The target is an antitoxin Xre/MbcA/ParS-like toxin-binding domain-containing protein from Photorhabdus.

Target sequence: MYHFDKYKERNVACRENAGFVLSAEESERVTRLIRVFDAAVQLFGGNKNEAWTWLKSPVKGVGGVTPMSLIATESGALEVLDLIGRLEHGVFS

Starting minibinder: MSPLDQFHIAKEYLIMEMAILKEELPSLSKEEIDERVDGFVSYVLYWEEKAKTPEEKEVAEEAEALLKAFVDEVEKKVEEREAAAQ

The predicted pose of the binder on its target:
């Protein structure tokens, strides 16, 4: 059954253990996004709104895709972090 | 980074994961789709349990609302796919 309430019911029933926890993969992916977000905020001088806008917009430095779309993988996240580093040190210095 | 910023990050991550699943949908079995959606629900419930402030709860509830709408959309697409196969 694909109804949302079915999935929620199953997940709540399973929490007889120690509550809800992130999987190792989810934790790694969230950590990658945190690192990329922090780097983007620094790139924009502490401006969180500009950082979010940049992350969700197509960017030439990564082939016209959004930085957000790349962080699904470790290699894509490293590519975004590398781009941010180049922008901070090569473009702004 | 504030705790509230982490909730916003978690919501955006879910949106990205939902978009990926939607793109992969034609190549996935019903069982694979079920497993992915179950994981998304578990993820949202983690953040709802973690939320303490009204602002954090609002973001977590918004993420659940987005996922609920997404599951309805996926359910419809799977039903259409299976109907066409009959």
């Amino acid at each position: 059954m694909y109804h949302f309430d079915k999935y929620k019911e199953r997940n709540v029933a399973c929490r007889e253990n120690a509550g809800f926890v992130l999987s190792a993969e989810e934790s790694e992916r969230v950590t990658r996004l945190i690192r990329v977000f922090d780097a983007a905020v620094q790139l924009f001088g502490g401006n969180k709104n500009e950082a979010w806008t940049w992350l969700k917009s197509p960017v030439k430095g990564v082939g016209g895709v959004t930085p957000m779309s790349l962080i699904a993988t470790e290699s894509g996240a490293l590519e975004v972090l590398d781009l941010i580093g180049r922008l901070e040190h090569g473009v702004f210095s | 980074m504030s705790p509230l910023d982490q909730f916003h990050i978690a919501k955006e991550y879910l949106i990205m994961e939902m978009a990926i699943l939607k793109e992969e949908l034609p190549s996935l079995s019903k069982e694979e789709i079920d497993e992915r959606v179950d994981g998304f629900v578990s993820y949202v419930l983690y953040w709802e349990e973690k939320a303490k402030t009204p602002e954090e709860k609002e973001v977590a509830e918004e993420a659940e609302a987005l996922l609920k709408a997404f599951v309805d959309e996926v359910e419809k697409k799977v039903e259409e796919r299976e109907a066409a196969a009959q």

Every structure and every effect on binding described here comes from computation, not experiment.

## Mutant 1

Were the binder to change lysine 30 to leucine, how would it fare against the reference, the best design so far?

Prediction: Likely on par. Lys30, in helix 2, has no steady partner. Leucine touches target Met1 and makes a backbone hydrogen bond to target Tyr2, but these contacts bring no net gain. The starting design remains the reference.

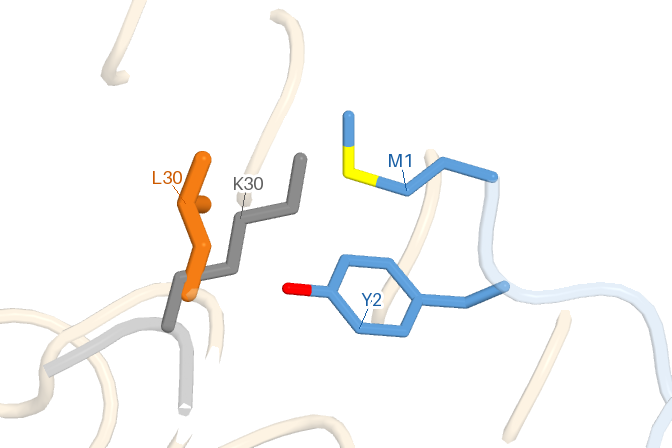
Lysine 30 to leucine beside target Met1 and Tyr2, with the old side chain gray, the new one orange and target residues blue. In every panel, a dashed line is a polar contact in that particular model; only those that persist from model to model count as bonds in the text.

## Mutant 2

What would you expect serine 42 to asparagine to do to binding?

Prediction: Probably strengthen it. Ser42, in helix 2, only grazes target Asn11 and Phe20. The longer amide hydrogen-bonds to target Arg15, suggesting that a polar group with more reach suits this spot. This mutant becomes the reference.

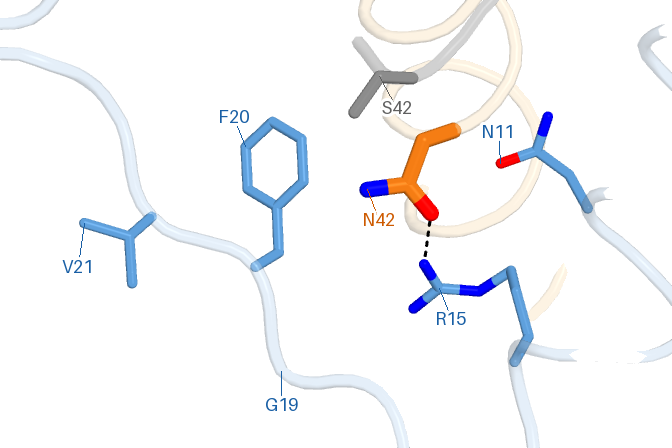
Serine 42 to asparagine near target Asn11, Arg15 and Phe20.

## Mutant 3

Does glutamate 17 to aspartate affect binding?

Prediction: It seems to, and binding weakens. Glu17, in helix 1, forms a salt bridge with target Arg29, despite the like charge of target Glu26 nearby. Aspartate is one carbon shorter and hardly reaches the arginine, which probably explains the loss.

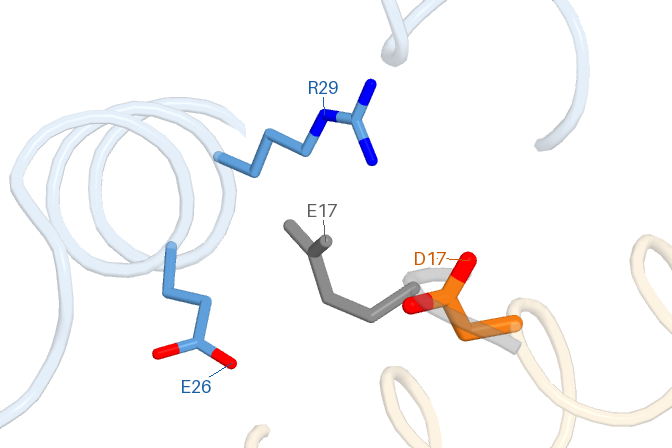
Glutamate 17 to aspartate beside target Glu26 and Arg29.

## Mutant 4

What's the verdict on tyrosine 43 to arginine?

Prediction: Unfavorable, with much weaker binding. Tyr43, in helix 2, rests against target Phe20. Losing that aromatic contact may matter, but the mutant cannot be placed reliably on the target, so the cause is uncertain.

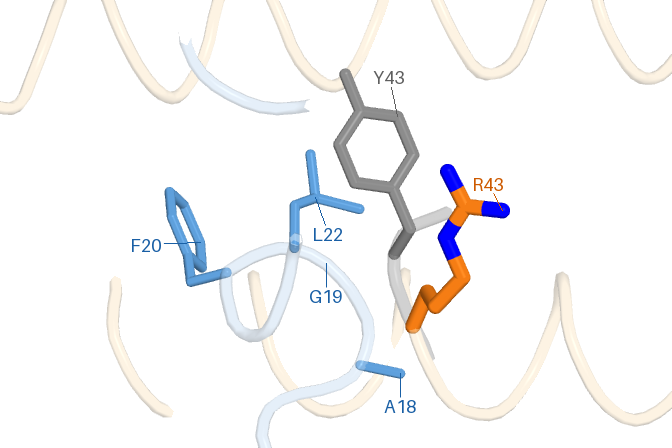
Tyrosine 43 to arginine near target Phe20 and Leu22.

## Mutant 5

Does pairing leucine 45 to methionine with tyrosine 46 to tryptophan gain or lose affinity?

Prediction: It loses a great deal. In helix 2, Leu45 lies against target Lys8, Asn11, Val12 and Arg15, and methionine keeps all but Arg15. Tryptophan meets target Phe20, as Tyr46 does. These small differences do not explain so large a drop.

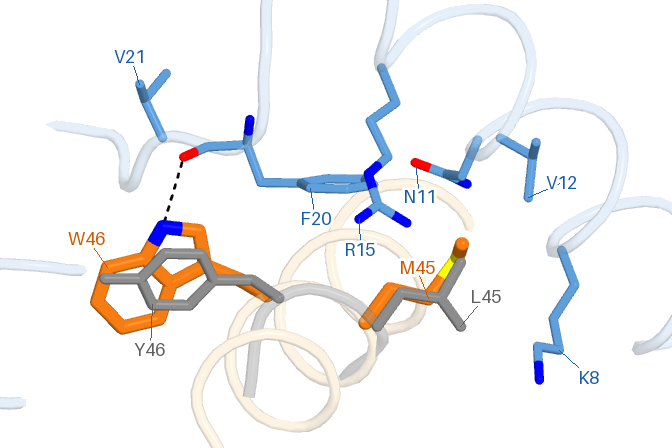
Leucine 45 to methionine and tyrosine 46 to tryptophan near target Lys8, Arg15 and Phe20.

## Mutant 6

Should I worry that tyrosine 13 to threonine, with glutamate 17 to aspartate, might wreck binding?

Prediction: No, the pair should enhance it. In helix 1, Tyr13 covers target Glu26, Arg29 and Val30, while threonine touches only Arg29. Asp17 now forms the salt bridge with that arginine which it misses in mutant 3, and avoids target Glu26. Removing the bulky ring plausibly lets the shorter acid reach its partner. This mutant becomes the reference.

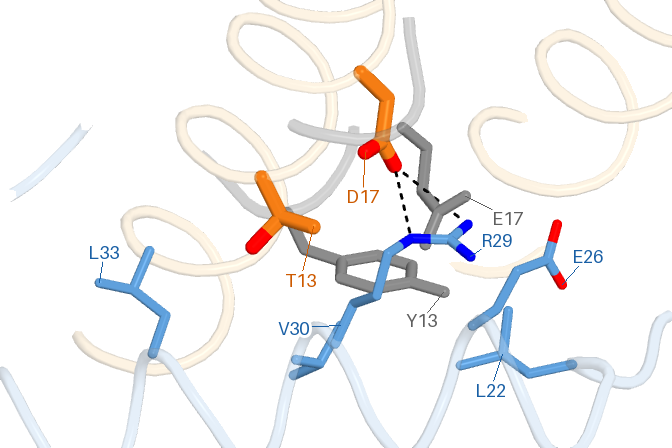
Tyrosine 13 to threonine and glutamate 17 to aspartate near target Glu26, Arg29 and Val30.

## Mutant 7

How would the binder fare with isoleucine 9 to phenylalanine and aspartate 34 to valine?

Prediction: Likely far worse than the reference. Ile9, in helix 1, sits among target Leu33, Ile34, Phe37 and Trp52, and phenylalanine loses Ile34. Val34, in helix 2, touches target Tyr2 and Tyr7 but gives up aspartate's hydrogen bond to Tyr7 and salt bridge with target Arg10. Either change could be responsible.

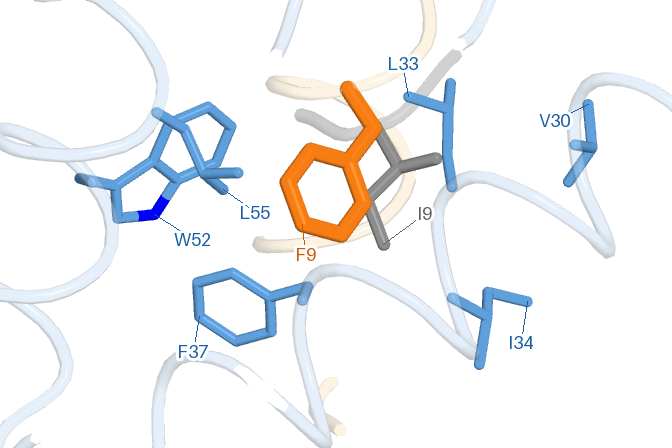
Isoleucine 9 to phenylalanine among target Leu33, Ile34, Phe37 and Trp52.

## Mutant 8

What would glutamate 12 to methionine, plus glutamate 75 to aspartate, do to binding?

Prediction: Probably weaken it greatly. Glu12, in helix 1, lies on target Trp52 and forms a salt bridge with target Lys56; methionine keeps only Trp52. In helix 3, Asp75 loses glutamate's contact with target Met1 but hydrogen-bonds to the backbone of target Tyr2. The broken salt bridge is a plausible cause, though not isolated here.

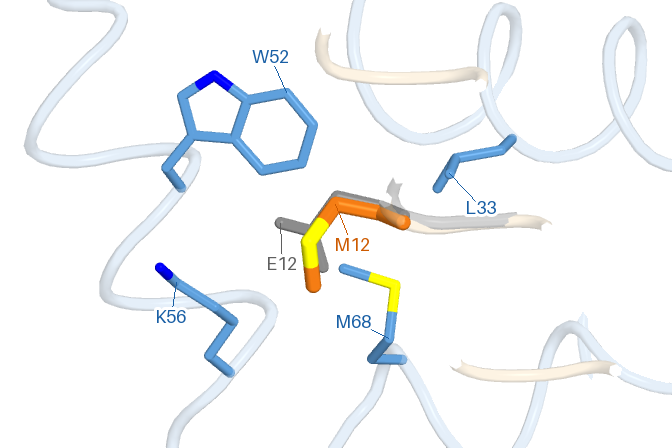
Glutamate 12 to methionine near target Trp52 and Lys56.

## Mutant 9

Do aspartate 38 to tryptophan and leucine 45 to tryptophan together affect binding?

Prediction: They seem to, and binding weakens. Asp38, in helix 2, makes a salt bridge with target Arg10 and a hydrogen bond to target Asn11. Tryptophan replaces both with packing on target Tyr7, Arg10 and Cys14. Trp45 trades target Lys8 for Arg15. The added bulk may be a poor substitute for matched polar partners.

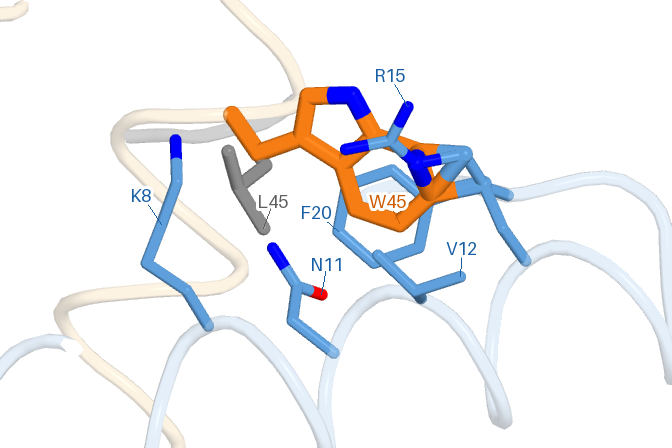
Leucine 45 to tryptophan near target Lys8, Asn11, Arg15 and Phe20.

## Mutant 10

What's the verdict on asparagine 42 to leucine?

Prediction: Unfavorable, with weaker binding. In this reference, Asn42 hydrogen-bonds to the backbone of target Val21. Leucine instead lies against target Asn11 and Arg15, bonding to the latter through backbone. Since the two side chains are similar in size, the amide's polarity appears to matter.

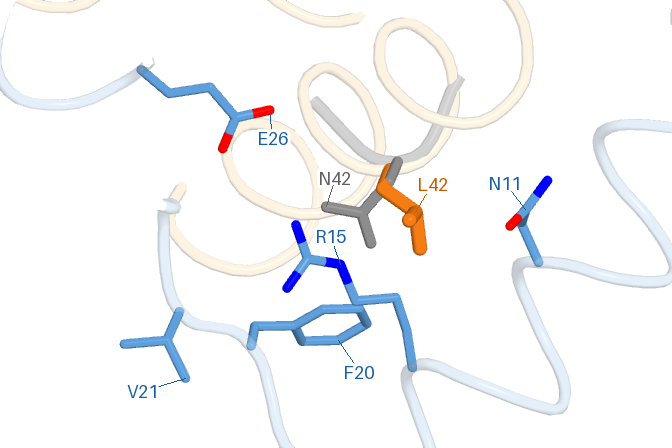
Asparagine 42 to leucine near target Asn11, Arg15 and Val21.

## Mutant 11

Does combining methionine 1 to aspartate with valine 41 to isoleucine gain or lose affinity?

Prediction: It loses affinity. The binder's Met1, in the opening loop, rests on target Phe37. Aspartate abandons that hydrophobic contact and approaches the like-charged target Asp38. Ile41, in helix 2, keeps valine's contacts with target Phe4, Tyr7 and Lys8 and adds Asn11. Repulsion is a reasonable suspect, but neither change is tried alone.

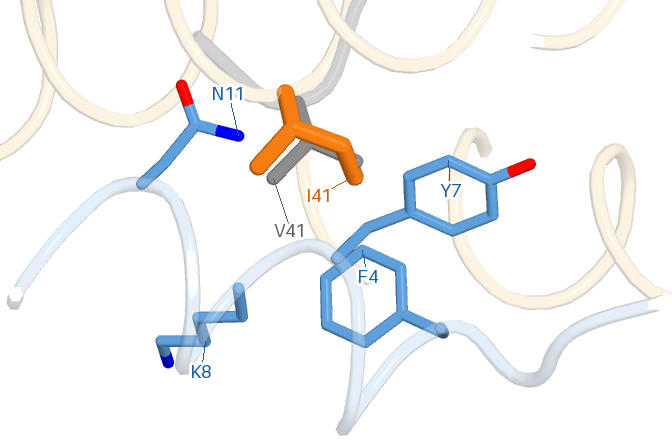
Valine 41 to isoleucine beside target Phe4, Tyr7, Lys8 and Asn11.

## Mutant 12

Should I worry about tyrosine 43 to tryptophan with glutamate 49 to leucine?

Prediction: Yes, binding should worsen sharply. Tyr43 here touches target Leu22, Glu26 and Val30, and tryptophan loses Glu26. Glu49, also in helix 2, forms a salt bridge with target Arg15 and touches target Phe20, whereas leucine merely brushes Arg15. The missing charge pair and the larger ring could both contribute.

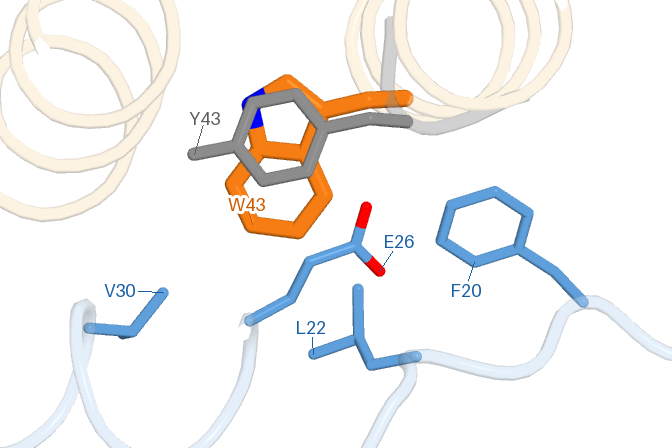
Tyrosine 43 to tryptophan near target Leu22, Glu26 and Val30.

## Mutant 13

How would the binder fare with aspartate 17 to glutamate and tryptophan 47 to glutamine?

Prediction: Likely worse than the reference. Glutamate keeps the salt bridge with target Arg29 but crowds the like-charged target Glu26, and binder Thr13 loses contact with Arg29. In helix 2, Trp47 only skims target Leu22 and Val30, and glutamine has no steady partner. Either change may carry a cost.

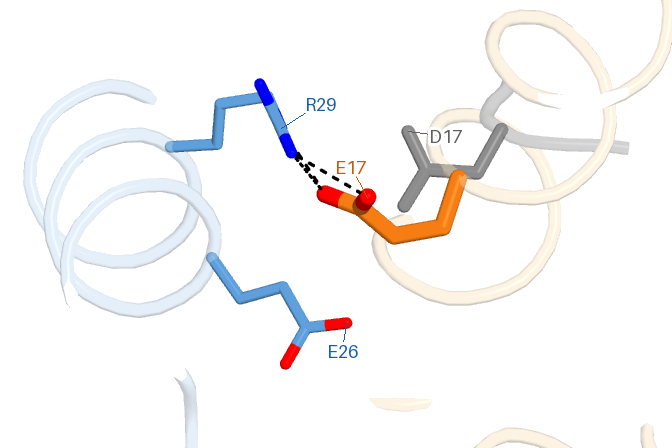
Aspartate 17 to glutamate beside target Glu26 and Arg29.

## Mutant 14

What would aspartate 17 to glutamate, plus glutamate 64 to methionine, do to binding?

Prediction: Probably weaken it. Glu17 again pairs with target Arg29 while nearing target Glu26. In helix 3, Met64 keeps glutamate's contact with target Phe4 but loses its salt bridge with target Lys8. Together with mutant 13, this hints that aspartate suits position 17 better once Thr13 is present, though both tests include a second change.

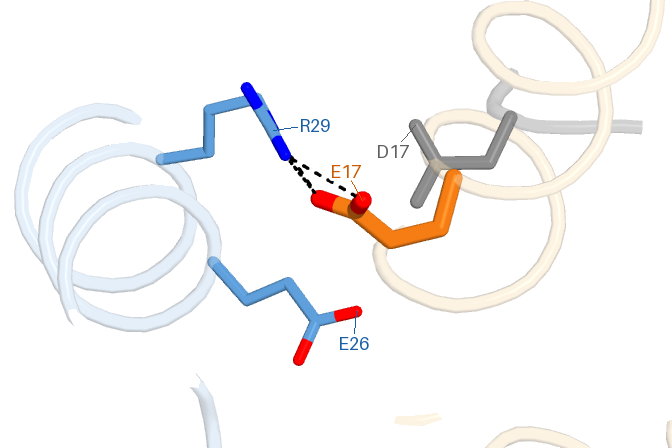
Aspartate 17 to glutamate with target Glu26 and Arg29.

## Mutant 15

Does glutamate 12 to isoleucine affect binding?

Prediction: It seems to, and binding weakens greatly. Isoleucine keeps target Trp52 and adds target Leu33 and Met68, but cannot form the salt bridge with target Lys56. This single change supports the inference from mutant 8 that hydrophobic contact cannot replace the charge here.

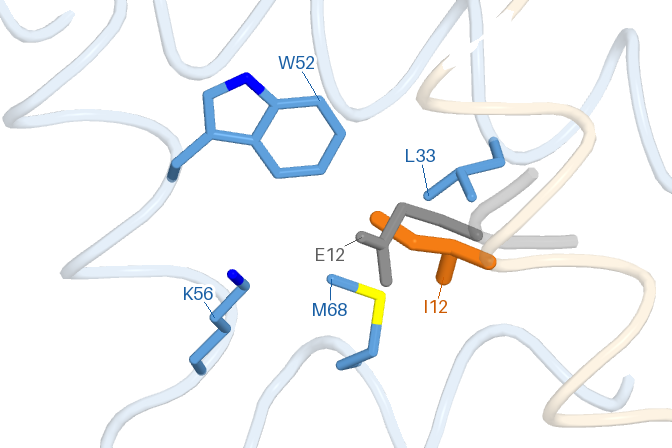
Glutamate 12 to isoleucine among target Leu33, Trp52, Lys56 and Met68.

## Mutant 16

What's the verdict on glycine 39 to serine with tyrosine 43 to arginine?

Prediction: Favorable, with stronger binding. In helix 2, Gly39 grazes target Glu26, and serine grazes target Val21 instead. Arg43 gives up tyrosine's contact with target Val30, lies along target Phe20 and Leu22, and forms a salt bridge with Glu26. Its long chain and charged tip seem suited to this mixed surface. Yet arginine fares badly in mutant 4, so it may depend on Ser39, on Thr13 and Asp17, or on all three. This mutant becomes the reference.

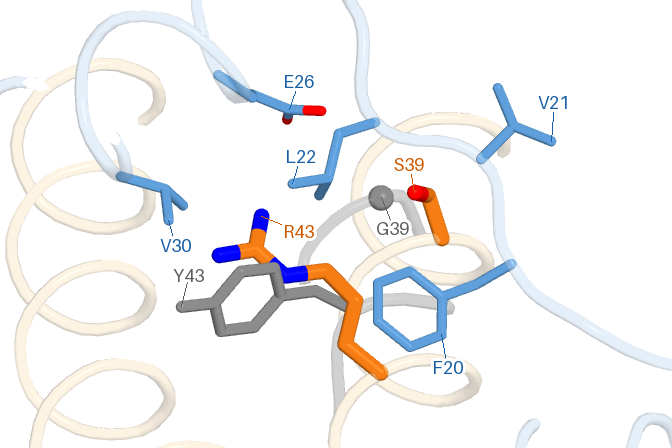
Tyrosine 43 to arginine and glycine 39 to serine near target Phe20, Val21, Leu22 and Glu26.

## Mutant 17

Does valine 74 to leucine gain or lose affinity?

Prediction: Neither. Val74, in helix 3, touches target Tyr2, while leucine makes no lasting contact, so this interaction appears dispensable. The reference stays.

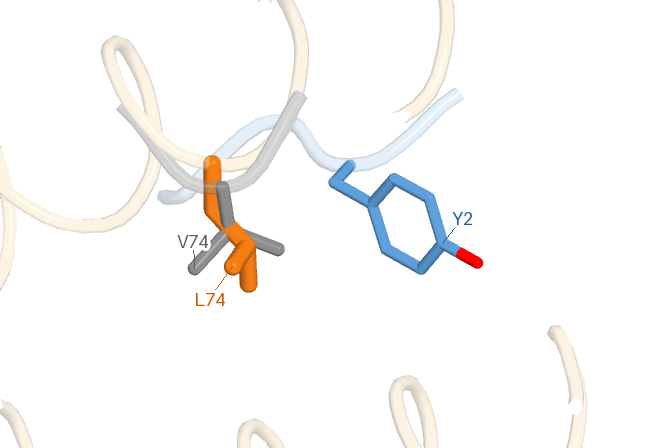
Valine 74 to leucine near target Tyr2.

## Mutant 18

Should I worry that glutamate 75 to methionine might wreck binding?

Prediction: No, it seems to leave binding alone. Glu75 lies against target Met1 and Tyr2, and methionine shifts to target His3. With no salt bridge at stake, the charge seems unnecessary. The reference stays.

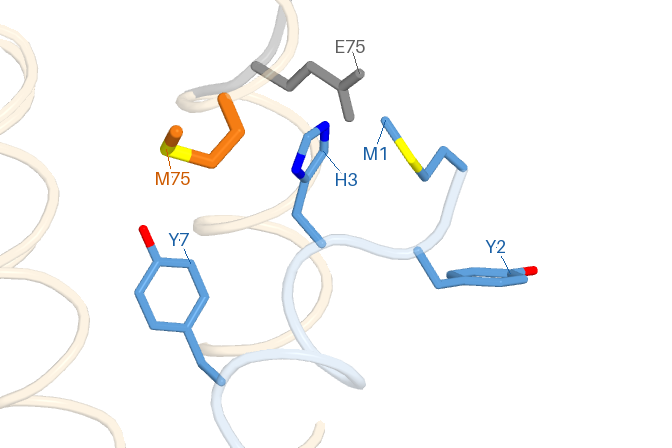
Glutamate 75 to methionine near target Met1, Tyr2 and His3.

## Mutant 19

How would the binder fare with glutamate 75 to methionine and lysine 76 to alanine?

Prediction: Likely on par with the reference. Met75 again moves to target His3. Neither lysine nor alanine at position 76 engages the target steadily, which fits the resemblance to mutant 18. Neither change is kept.

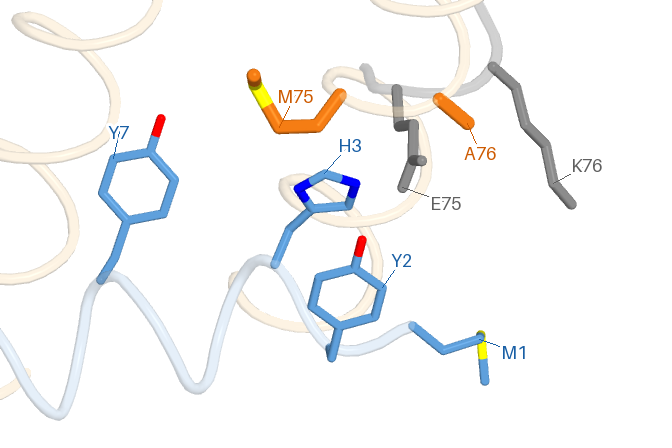
Glutamate 75 to methionine and lysine 76 to alanine near target Met1, Tyr2 and His3.

## What the predictions favor

The best design is mutant 16, predicted to bind far better than the start, with a confidently modelled interface. It carries tyrosine 13 to threonine, glutamate 17 to aspartate, glycine 39 to serine, serine 42 to asparagine and tyrosine 43 to arginine.

Final sequence: MSPLDQFHIAKETLIMDMAILKEELPSLSKEEIDERVDSFVNRVLYWEEKAKTPEEKEVAEEAEALLKAFVDEVEKKVEEREAAAQ

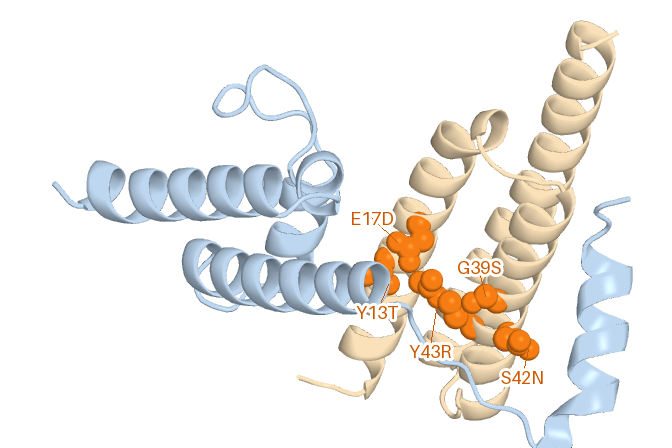
The final complex, with the target pale blue, the binder pale orange and side chains that differ from the start as orange spheres.

The predictions favor acids facing the target's basic residues. The clearest case is binder Glu12 with target Lys56. Binder Asp34 and Asp38 with target Arg10, Glu49 with Arg15, and Glu64 with Lys8 fit the pattern, though they are only tested in paired changes. Position 42 prefers a polar amide, which in the final model hydrogen-bonds to target Asn11.

Around target Glu26 and Arg29, combinations matter: a small Thr13 goes with Asp17, and Arg43 helps in the design that also carries those two and Ser39. Hydrophobic contact comes from binder Met1 and Ile9 around target Ile34, Val41 on target Phe4 and Tyr7, Leu45 on target Lys8 and Asn11, and Tyr46 on target Phe20.

The predictions argue against trading salt bridges for hydrophobic side chains and, less firmly, against larger aromatics at positions 9, 43, 45 and 46 or an acid near target Asp38. The changes tried singly at binder positions 30, 74 and 75, facing the target's N-terminus, make little predicted difference.